# Side-chain substitutions at a nanobody interface with a DUF1257 protein

The target was a DUF1257 domain-containing protein, possibly represented here by a single domain, and the binder was a nanobody (VHH) of 120 residues.

Target sequence: MSHFSKIKTKITNKPALIQALMLDGYPVDINRELVNPIGHDHEKVRCEVTIGDDMGFIWNKQTLSYELVTDIQTWNHSIPVKRFLEKLTQLYCIQLLTATAKSEGFEVESQIVNNNNAVELTVTRWT

Starting nanobody: QVQLQESGGGLVQPGGSLRLSCAASGSIFSILLMGWYRQTPGNQRELVATITLLGRINYADSLKGRFTISRENAENTVYLQMNSLKPEDTAIYYCKYRVLLESGDIDDYWGQGTQVTVSS

A model of the two together, with the target as the first chain:
């Protein structure tokens, strides 16, 4: 019997999360209920952010961060869930850094993922 | 609070061209979808074109080849290049944005509209 798991993340900024998901091509909805994909209504989880019908993000008040809610056993995306989170976290950090740079008066000129999967930004200050 | 402002409308002869623009102001994290709609008296607004954050474009079938949508993300601005204009293109043109707010909410906003008149 499948069930939803909750996977901890370091994601704390909701709009940066949403934008990262959309930039990676995922259909995003907000304040939606996930329902168990096997056709029973045994599990329903209300998420602040959802991707289709099979995963979402909920706020954890203890860690002050988002958790990914998904059924690992029925995961059917093109990459494993661990890789999904790694890619998403990388894109999320880019969005957060970009928003911060713009708020301080910089323009972002380039974004590079180096050989260690770290993100490098090139910015300029124009006033 | 988000506000949209269209510009670039006016009177043009058949076969002429116009370039519409729409700029957004307010507390915006990003703009997920930008679009143009048009409306003639007594009719519902109809889709003209949309462009997503990733640059995916959709045109109404009847307008392919004559109209080009583009966006400038740094200035929260969408453009509609209208070529080979016909009297049938006479309408009020509205921009519509789907906006990701800094709160994480997603809302839709409309501009006030700009008149395009193609004289026969």
């Amino acid at each position: 019997m499948s069930h939803f798991s909750k996977i901890k993340t370091k994601i704390t900024n909701k709009p940066a999360l949403i934008q990262a998901l959309m930039l990676d091509g995922y259909p995003v909805d907000i304040n939606r209920e996930l329902v168990n994909p096997i056709g029973h209504d045994h599990e329903k989880v209300r998420c602040e952010v959802t991707i289709g019908d099979d995963m979402g993000f909920i706020w954890n008040k203890q860690t002050l961060s988002y958790e990914l809610v998904t059924d690992i056993q029925t995961w059917n995306h093109s990459i494993p869930v661990k890789r999904f989170l790694e890619k998403l976290t990388q894109l999320y950090c880019i969005q957060l850094l970009t928003a911060t740079a713009k708020s301080e008066g910089f323009e972002v000129e380039s974004q590079i993922v180096n050989n260690n999967n770290a993100v490098e930004l090139t910015v300029t200050r124009w006033t | 609070q988000v506000q949209l402002q269209e510009s670039g409308g006016g009177l043009v002869q058949p076969g002429g061209s116009l370039r519409l623009s729409c700029a957004a102001s307010g507390s915006i994290f990003s703009i997920l979808l930008m679009g143009w709609y048009r409306q003639t008296p007594g009719n519902q607004r109809e889709l003209v074109a949309t462009i997503t954050l990733l640059g995916r474009i959709n045109y109404a079938d009847s307008l392919k080849g004559r109209f080009t949508i583009s966006r400038e993300n740094a200035e929260n601005t969408v453009y509609l290049q209208m070529n080979s204009l016909k009297p049938e293109d006479t309408a009020i043109y509205y921009c519509k944005y789907r906006v990701l707010l800094e709160s994480g909410d997603i809302d839709d906003y409309w501009g006030q509209g700009t008149q395009v008149t193609v004289s026969s």

The site centred on a target helix presenting the nonpolar residues P15, A16, I18, M22 and L23 around the polar Q19, with A99 of another helix nearby. The nanobody met this surface with all three of its complementarity-determining regions (CDRs). All structures were modelled, and each outcome reflects a computed assessment of the interface rather than a measured affinity. Each design was compared with its parent, the best design up to that point.

## S30D

In the starting nanobody, S30 of CDR1 formed a hydrogen bond to target Q19. Replacing it with aspartate reduced predicted binding, and the parent was retained. The variant could not be placed reliably on the target. Aspartate is charged and lacks serine's donor hydroxyl, so it may have been a less suitable partner for the glutamine amide.

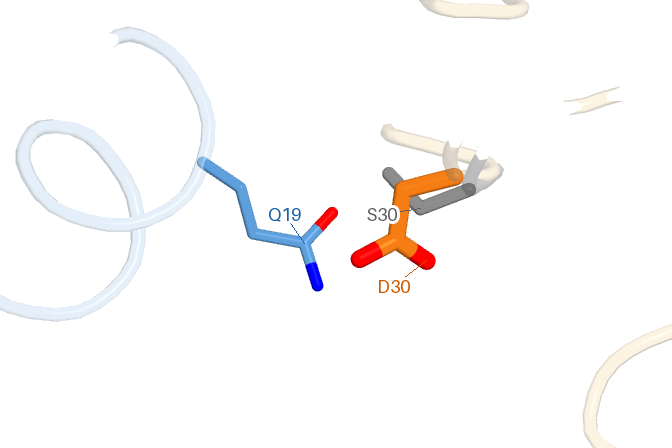
S30D overlaid on the parent's pose near target Q19, with the old side chain in gray, the new one in orange and the target's residues in blue. Each close-up shows one of several predicted models, with close polar atoms joined by dashes; some don't hold up in repeat predictions, and the text doesn't count them.

## T52R/E102T

Binder T52 in CDR2, which had no consistent target contact, became arginine, while E102 in CDR3, which grazed target P15, became threonine. The design came out ahead in the prediction and became the parent. R52 still made no consistent contact and T102 only brushed P15, so the contacts did not explain the gain, and neither substitution could be credited alone.

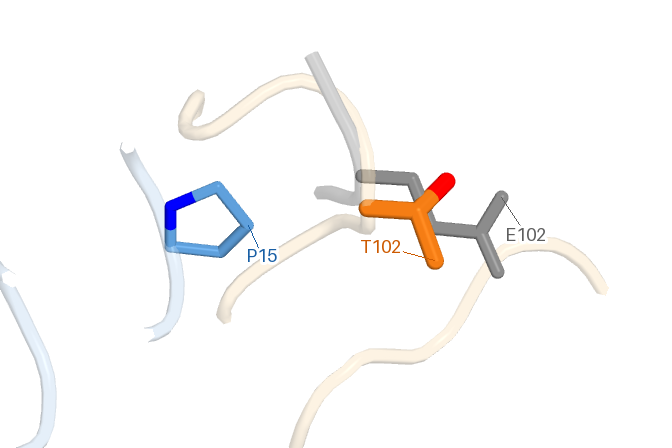
E102T beside target P15.

## L54T/L100W

Threonine replaced L54 in CDR2, which lay against target L23, and tryptophan replaced L100 in CDR3, which rested on target P15, I18 and Q19. Computed binding went down sharply, and both substitutions were discarded. No dependable binding geometry emerged. The indole may have been too bulky for the space against the helix, although the loss of leucine at 54 could also have contributed.

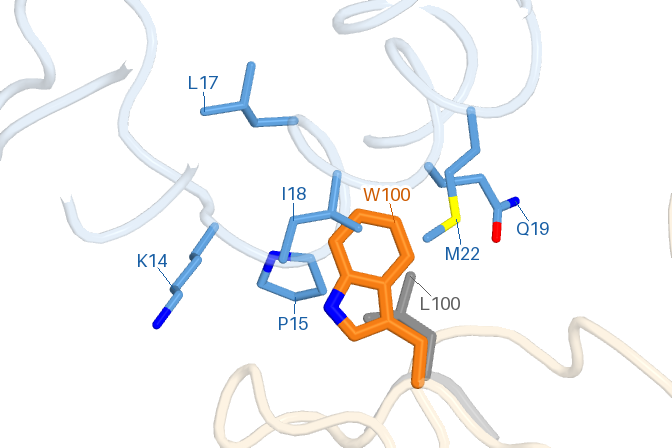
L100W overlaid on the parent's pose, with target P15, I18, Q19 and M22.

## S30F/L100V

This design exchanged binder S30, the hydrogen-bond partner of target Q19, for phenylalanine, and L100, which contacted target P15, I18 and Q19, for valine. It was a much poorer predicted binder and was set aside. Its position on the target was uncertain. Phenylalanine cannot reproduce the hydroxyl's hydrogen bond and valine has less reach than leucine, so either could have disrupted the fit around Q19.

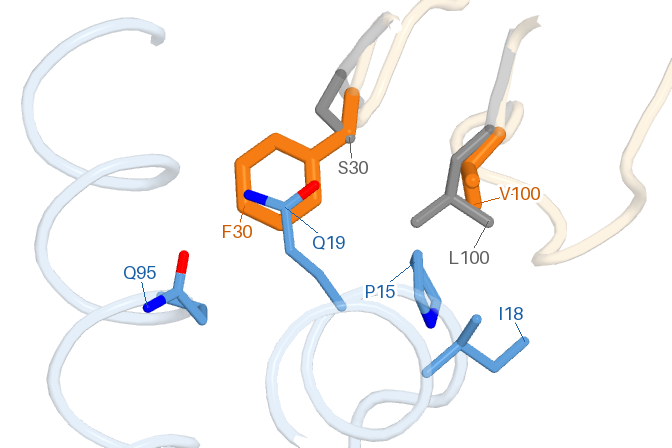
S30F/L100V superimposed on the parent's pose, with target P15, I18, Q19 and Q95.

## L32V

L32 in CDR1, which leaned on target M22, was shortened to valine. Predicted binding improved, and the substitution was carried forward with T52R/E102T. V32 kept the contact with M22, while binder L53 now also reached M22 and binder I106 met target I30. The compact, β-branched side chain may have let neighbouring loops settle more closely onto the target.

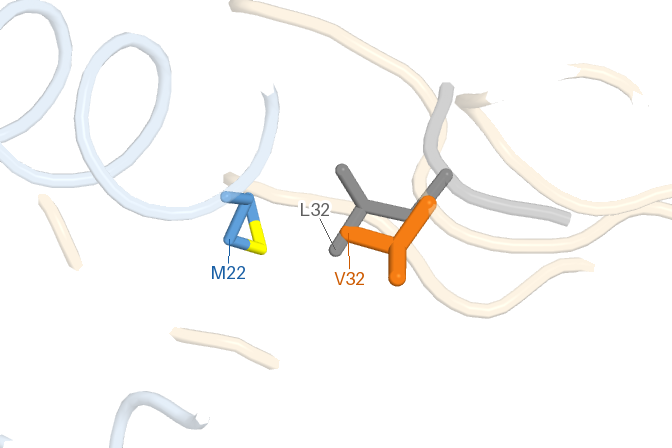
L32V next to target M22.

## L53N

Asparagine was substituted for L53 in CDR2, which by now lay across target Q19, M22 and L23. The design fell behind in the prediction, so leucine stayed. N53 only skimmed Q19 and L23 and no longer met M22. Because asparagine is close to leucine in size, its polarity was the likely mismatch with the methionine and leucine of the target.

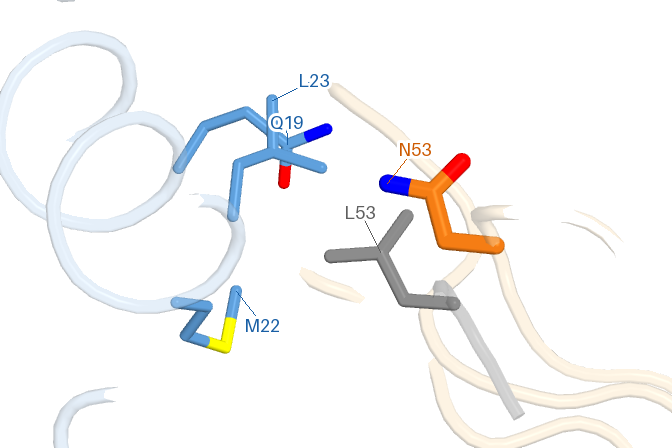
L53N with target Q19, M22 and L23.

## L53S

The same binder leucine, in contact with target Q19, M22 and L23, was next changed to serine. Predicted binding was greatly reduced, and the parent stood. S53 maintained no contact with the target. Together with the asparagine result, this suggested that the position needed both nonpolar character and enough length to reach the helix.

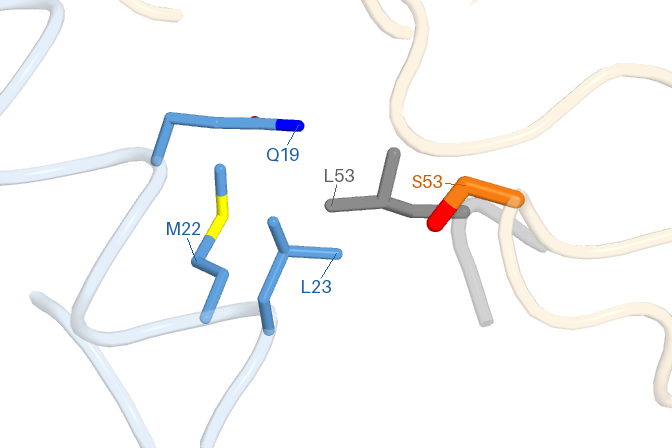
L53S with target Q19, M22 and L23.

## L53I/L100I

Two binder leucines became isoleucine: L53, on target Q19, M22 and L23, and L100, on target P15, I18 and Q19. The design came out far behind in the prediction and was not kept. I53 retained Q19 and L23 but lost M22. I100 kept its partners and added M22, and binder I106 gained target I18 and M22.

These contacts did not readily explain so large a loss. Moving the branch point toward the backbone may have strained the fit at either position. A more extensive set of contacts evidently did not guarantee better predicted binding.

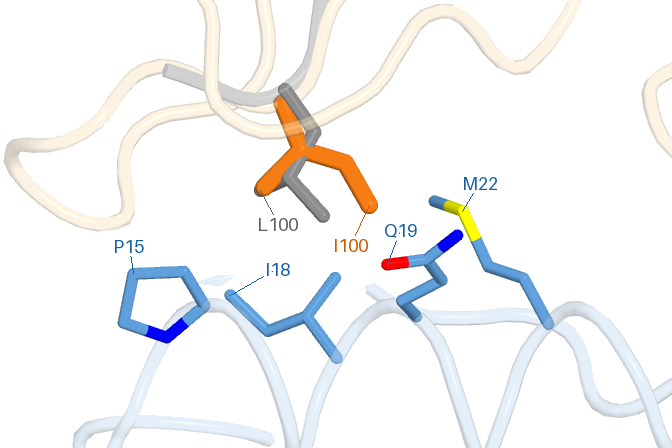
L100I among target P15, I18, Q19 and M22.

## L54W/L100S

Binder L54, the neighbour of target L23, was enlarged to tryptophan, and L100, which covered target P15, I18 and Q19, was cut back to serine. Computed binding dropped steeply, leaving the parent in place. The model gave no trustworthy arrangement of the complex. Serine probably gave up nonpolar packing on the helix, and tryptophan may have crowded L23, but the effects could not be separated.

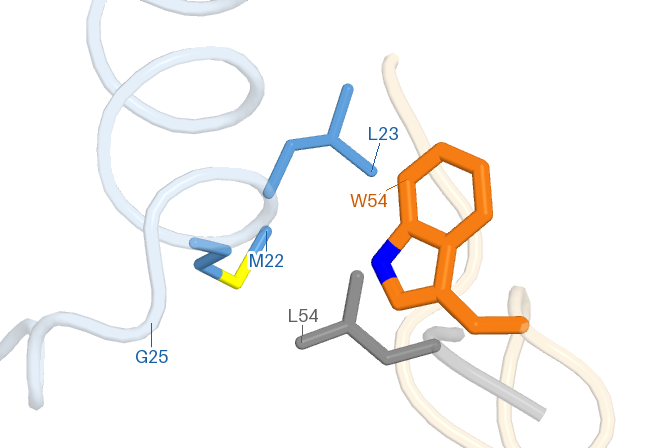
L54W overlaid on the parent's pose, with target M22, L23 and G25.

## F29A/L53H

F29 in CDR1 spanned target P15, A16, Q19 and A99, and binder L53 touched target Q19, M22 and L23. Changing them to alanine and histidine, respectively, gave a far poorer predicted binder, which was rejected. No reliable contacts could be assigned. Removing the ring that bridged two helices was plausibly costly, and the polar histidine may have shared the drawback of asparagine and serine at 53.

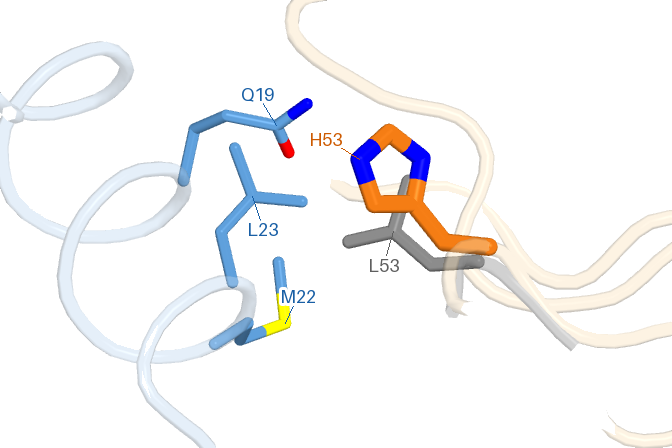
L53H superimposed on the parent's pose, with target Q19, M22 and L23.

## L100G/G104Y

Within CDR3, glycine replaced L100, which sat on target P15, I18 and Q19, and tyrosine replaced G104, which lightly contacted target K14, P15, I18 and I30. Predicted binding was reduced, and the parent was kept. The nanobody adopted a different pose, with G100 just reaching target L23 and Y104 grazing target Q19. Losing the leucine or adding a large ring close to the target may have displaced the loop.

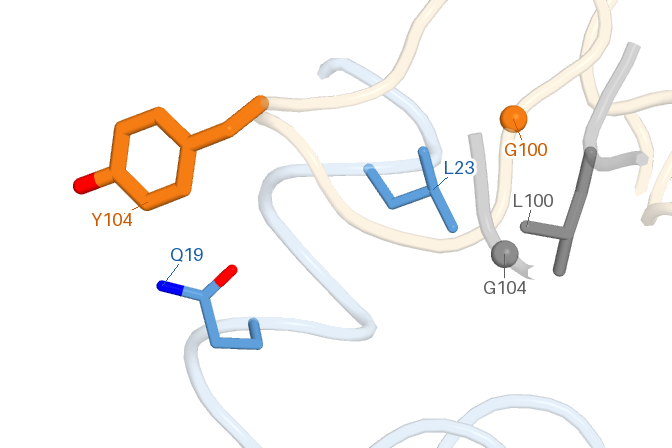
L100G/G104Y near target Q19 and L23, with the parent laid onto the variant's pose.

## S30Q

Binder S30, hydrogen-bonded to target Q19, was lengthened to glutamine. Computed binding fell substantially, so serine was retained. The variant had no well-defined placement. Glutamine can both donate and accept hydrogen bonds, so this result, alongside those with aspartate and phenylalanine, suggested that serine's small size mattered as well as its hydroxyl.

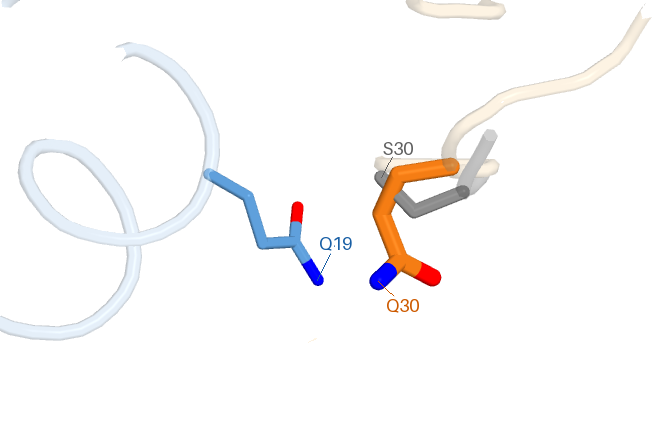
S30Q overlaid on the parent's pose beside target Q19.

## L54A/I106T

Alanine took the place of binder L54, which contacted target L23, and threonine that of binder I106, which contacted target I30. The prediction put this design far behind the parent, and it was dropped. How it would sit on the target remained unresolved. Both substitutions removed nonpolar surface, which may have loosened CDR2, CDR3 or both.

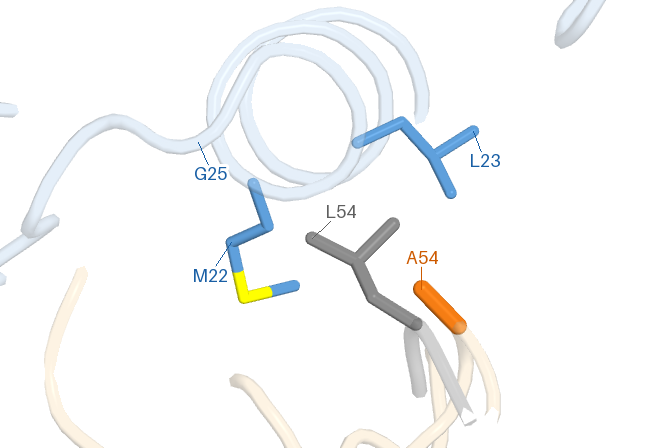
L54A superimposed on the parent's pose, with target M22, L23 and G25.

## L53N/L54V

In CDR2, L53 lay on target Q19, M22 and L23, and L54 shared L23. They were changed to asparagine and valine, respectively. Predicted binding was strongly reduced, and neither substitution was adopted. N53 again made only glancing contact with Q19 and L23, while V54 had no persistent partner. The loss exceeded that from L53N alone in the same parent, suggesting that leucine's reach at 54 made its own contribution.

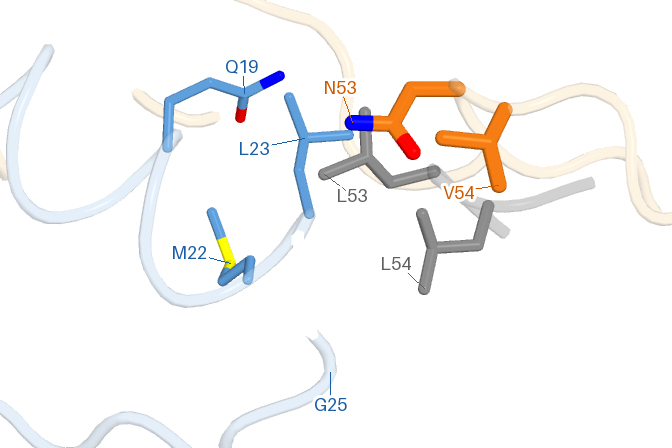
L53N/L54V with target Q19, M22, L23 and G25.

## V32I/L33D

In CDR1, V32, which touched target M22, became isoleucine, and L33, which had no regular target contact, became aspartate. The result was a better predicted binder, and it replaced the parent. I32 remained against M22, and D33 formed no lasting contact. Isoleucine may have kept the benefit of β-branching while adding nonpolar surface, but the contacts at these positions did not explain the gain, and neither substitution was tested alone.

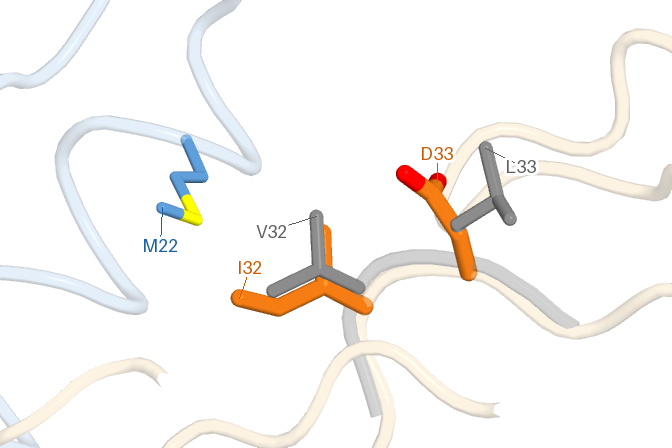
V32I/L33D with target M22.

## The final design and the preferences of the site

The best design overall carried L32I/L33D/T52R/E102T. It was a far better predicted binder than the starting nanobody, although confidence in its modelled interface was moderate.

Final nanobody: QVQLQESGGGLVQPGGSLRLSCAASGSIFSIIDMGWYRQTPGNQRELVATIRLLGRINYADSLKGRFTISRENAENTVYLQMNSLKPEDTAIYYCKYRVLLTSGDIDDYWGQGTQVTVSS

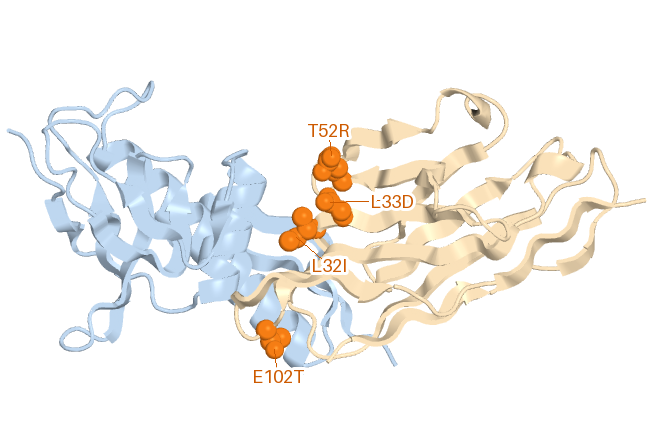
The final complex, with the target in pale blue, the binder in pale orange and the side chains that differ from the start as orange spheres.

The predictions favored a closely fitted nonpolar surface around a small polar residue. In CDR1, this meant serine at 30 to hydrogen-bond with target Q19 and a β-branched aliphatic residue at 32 against target M22. The aromatic F29 covered target P15, A16, Q19 and A99. In CDR2, leucine was preferred at both 53 and 54, with the former finally resting on target M22 and L23 and the latter on L23. In CDR3, L100 lay on target P15, I18 and Q19, and I106 on target I30. Evidence for binder positions 29, 100 and 106 was less direct because they were altered only in paired substitutions, although every design lacking L100 fell behind in the prediction.

The predictions disfavored larger or charged residues at binder position 30, polar residues at 53, and designs that shortened, enlarged or rebranched the leucines at 53, 54 and 100. New charges were accommodated at 33 and 52, which made no consistent contact. On the helix itself, predicted binding appeared to depend on side-chain shape as well as on hydrophobicity.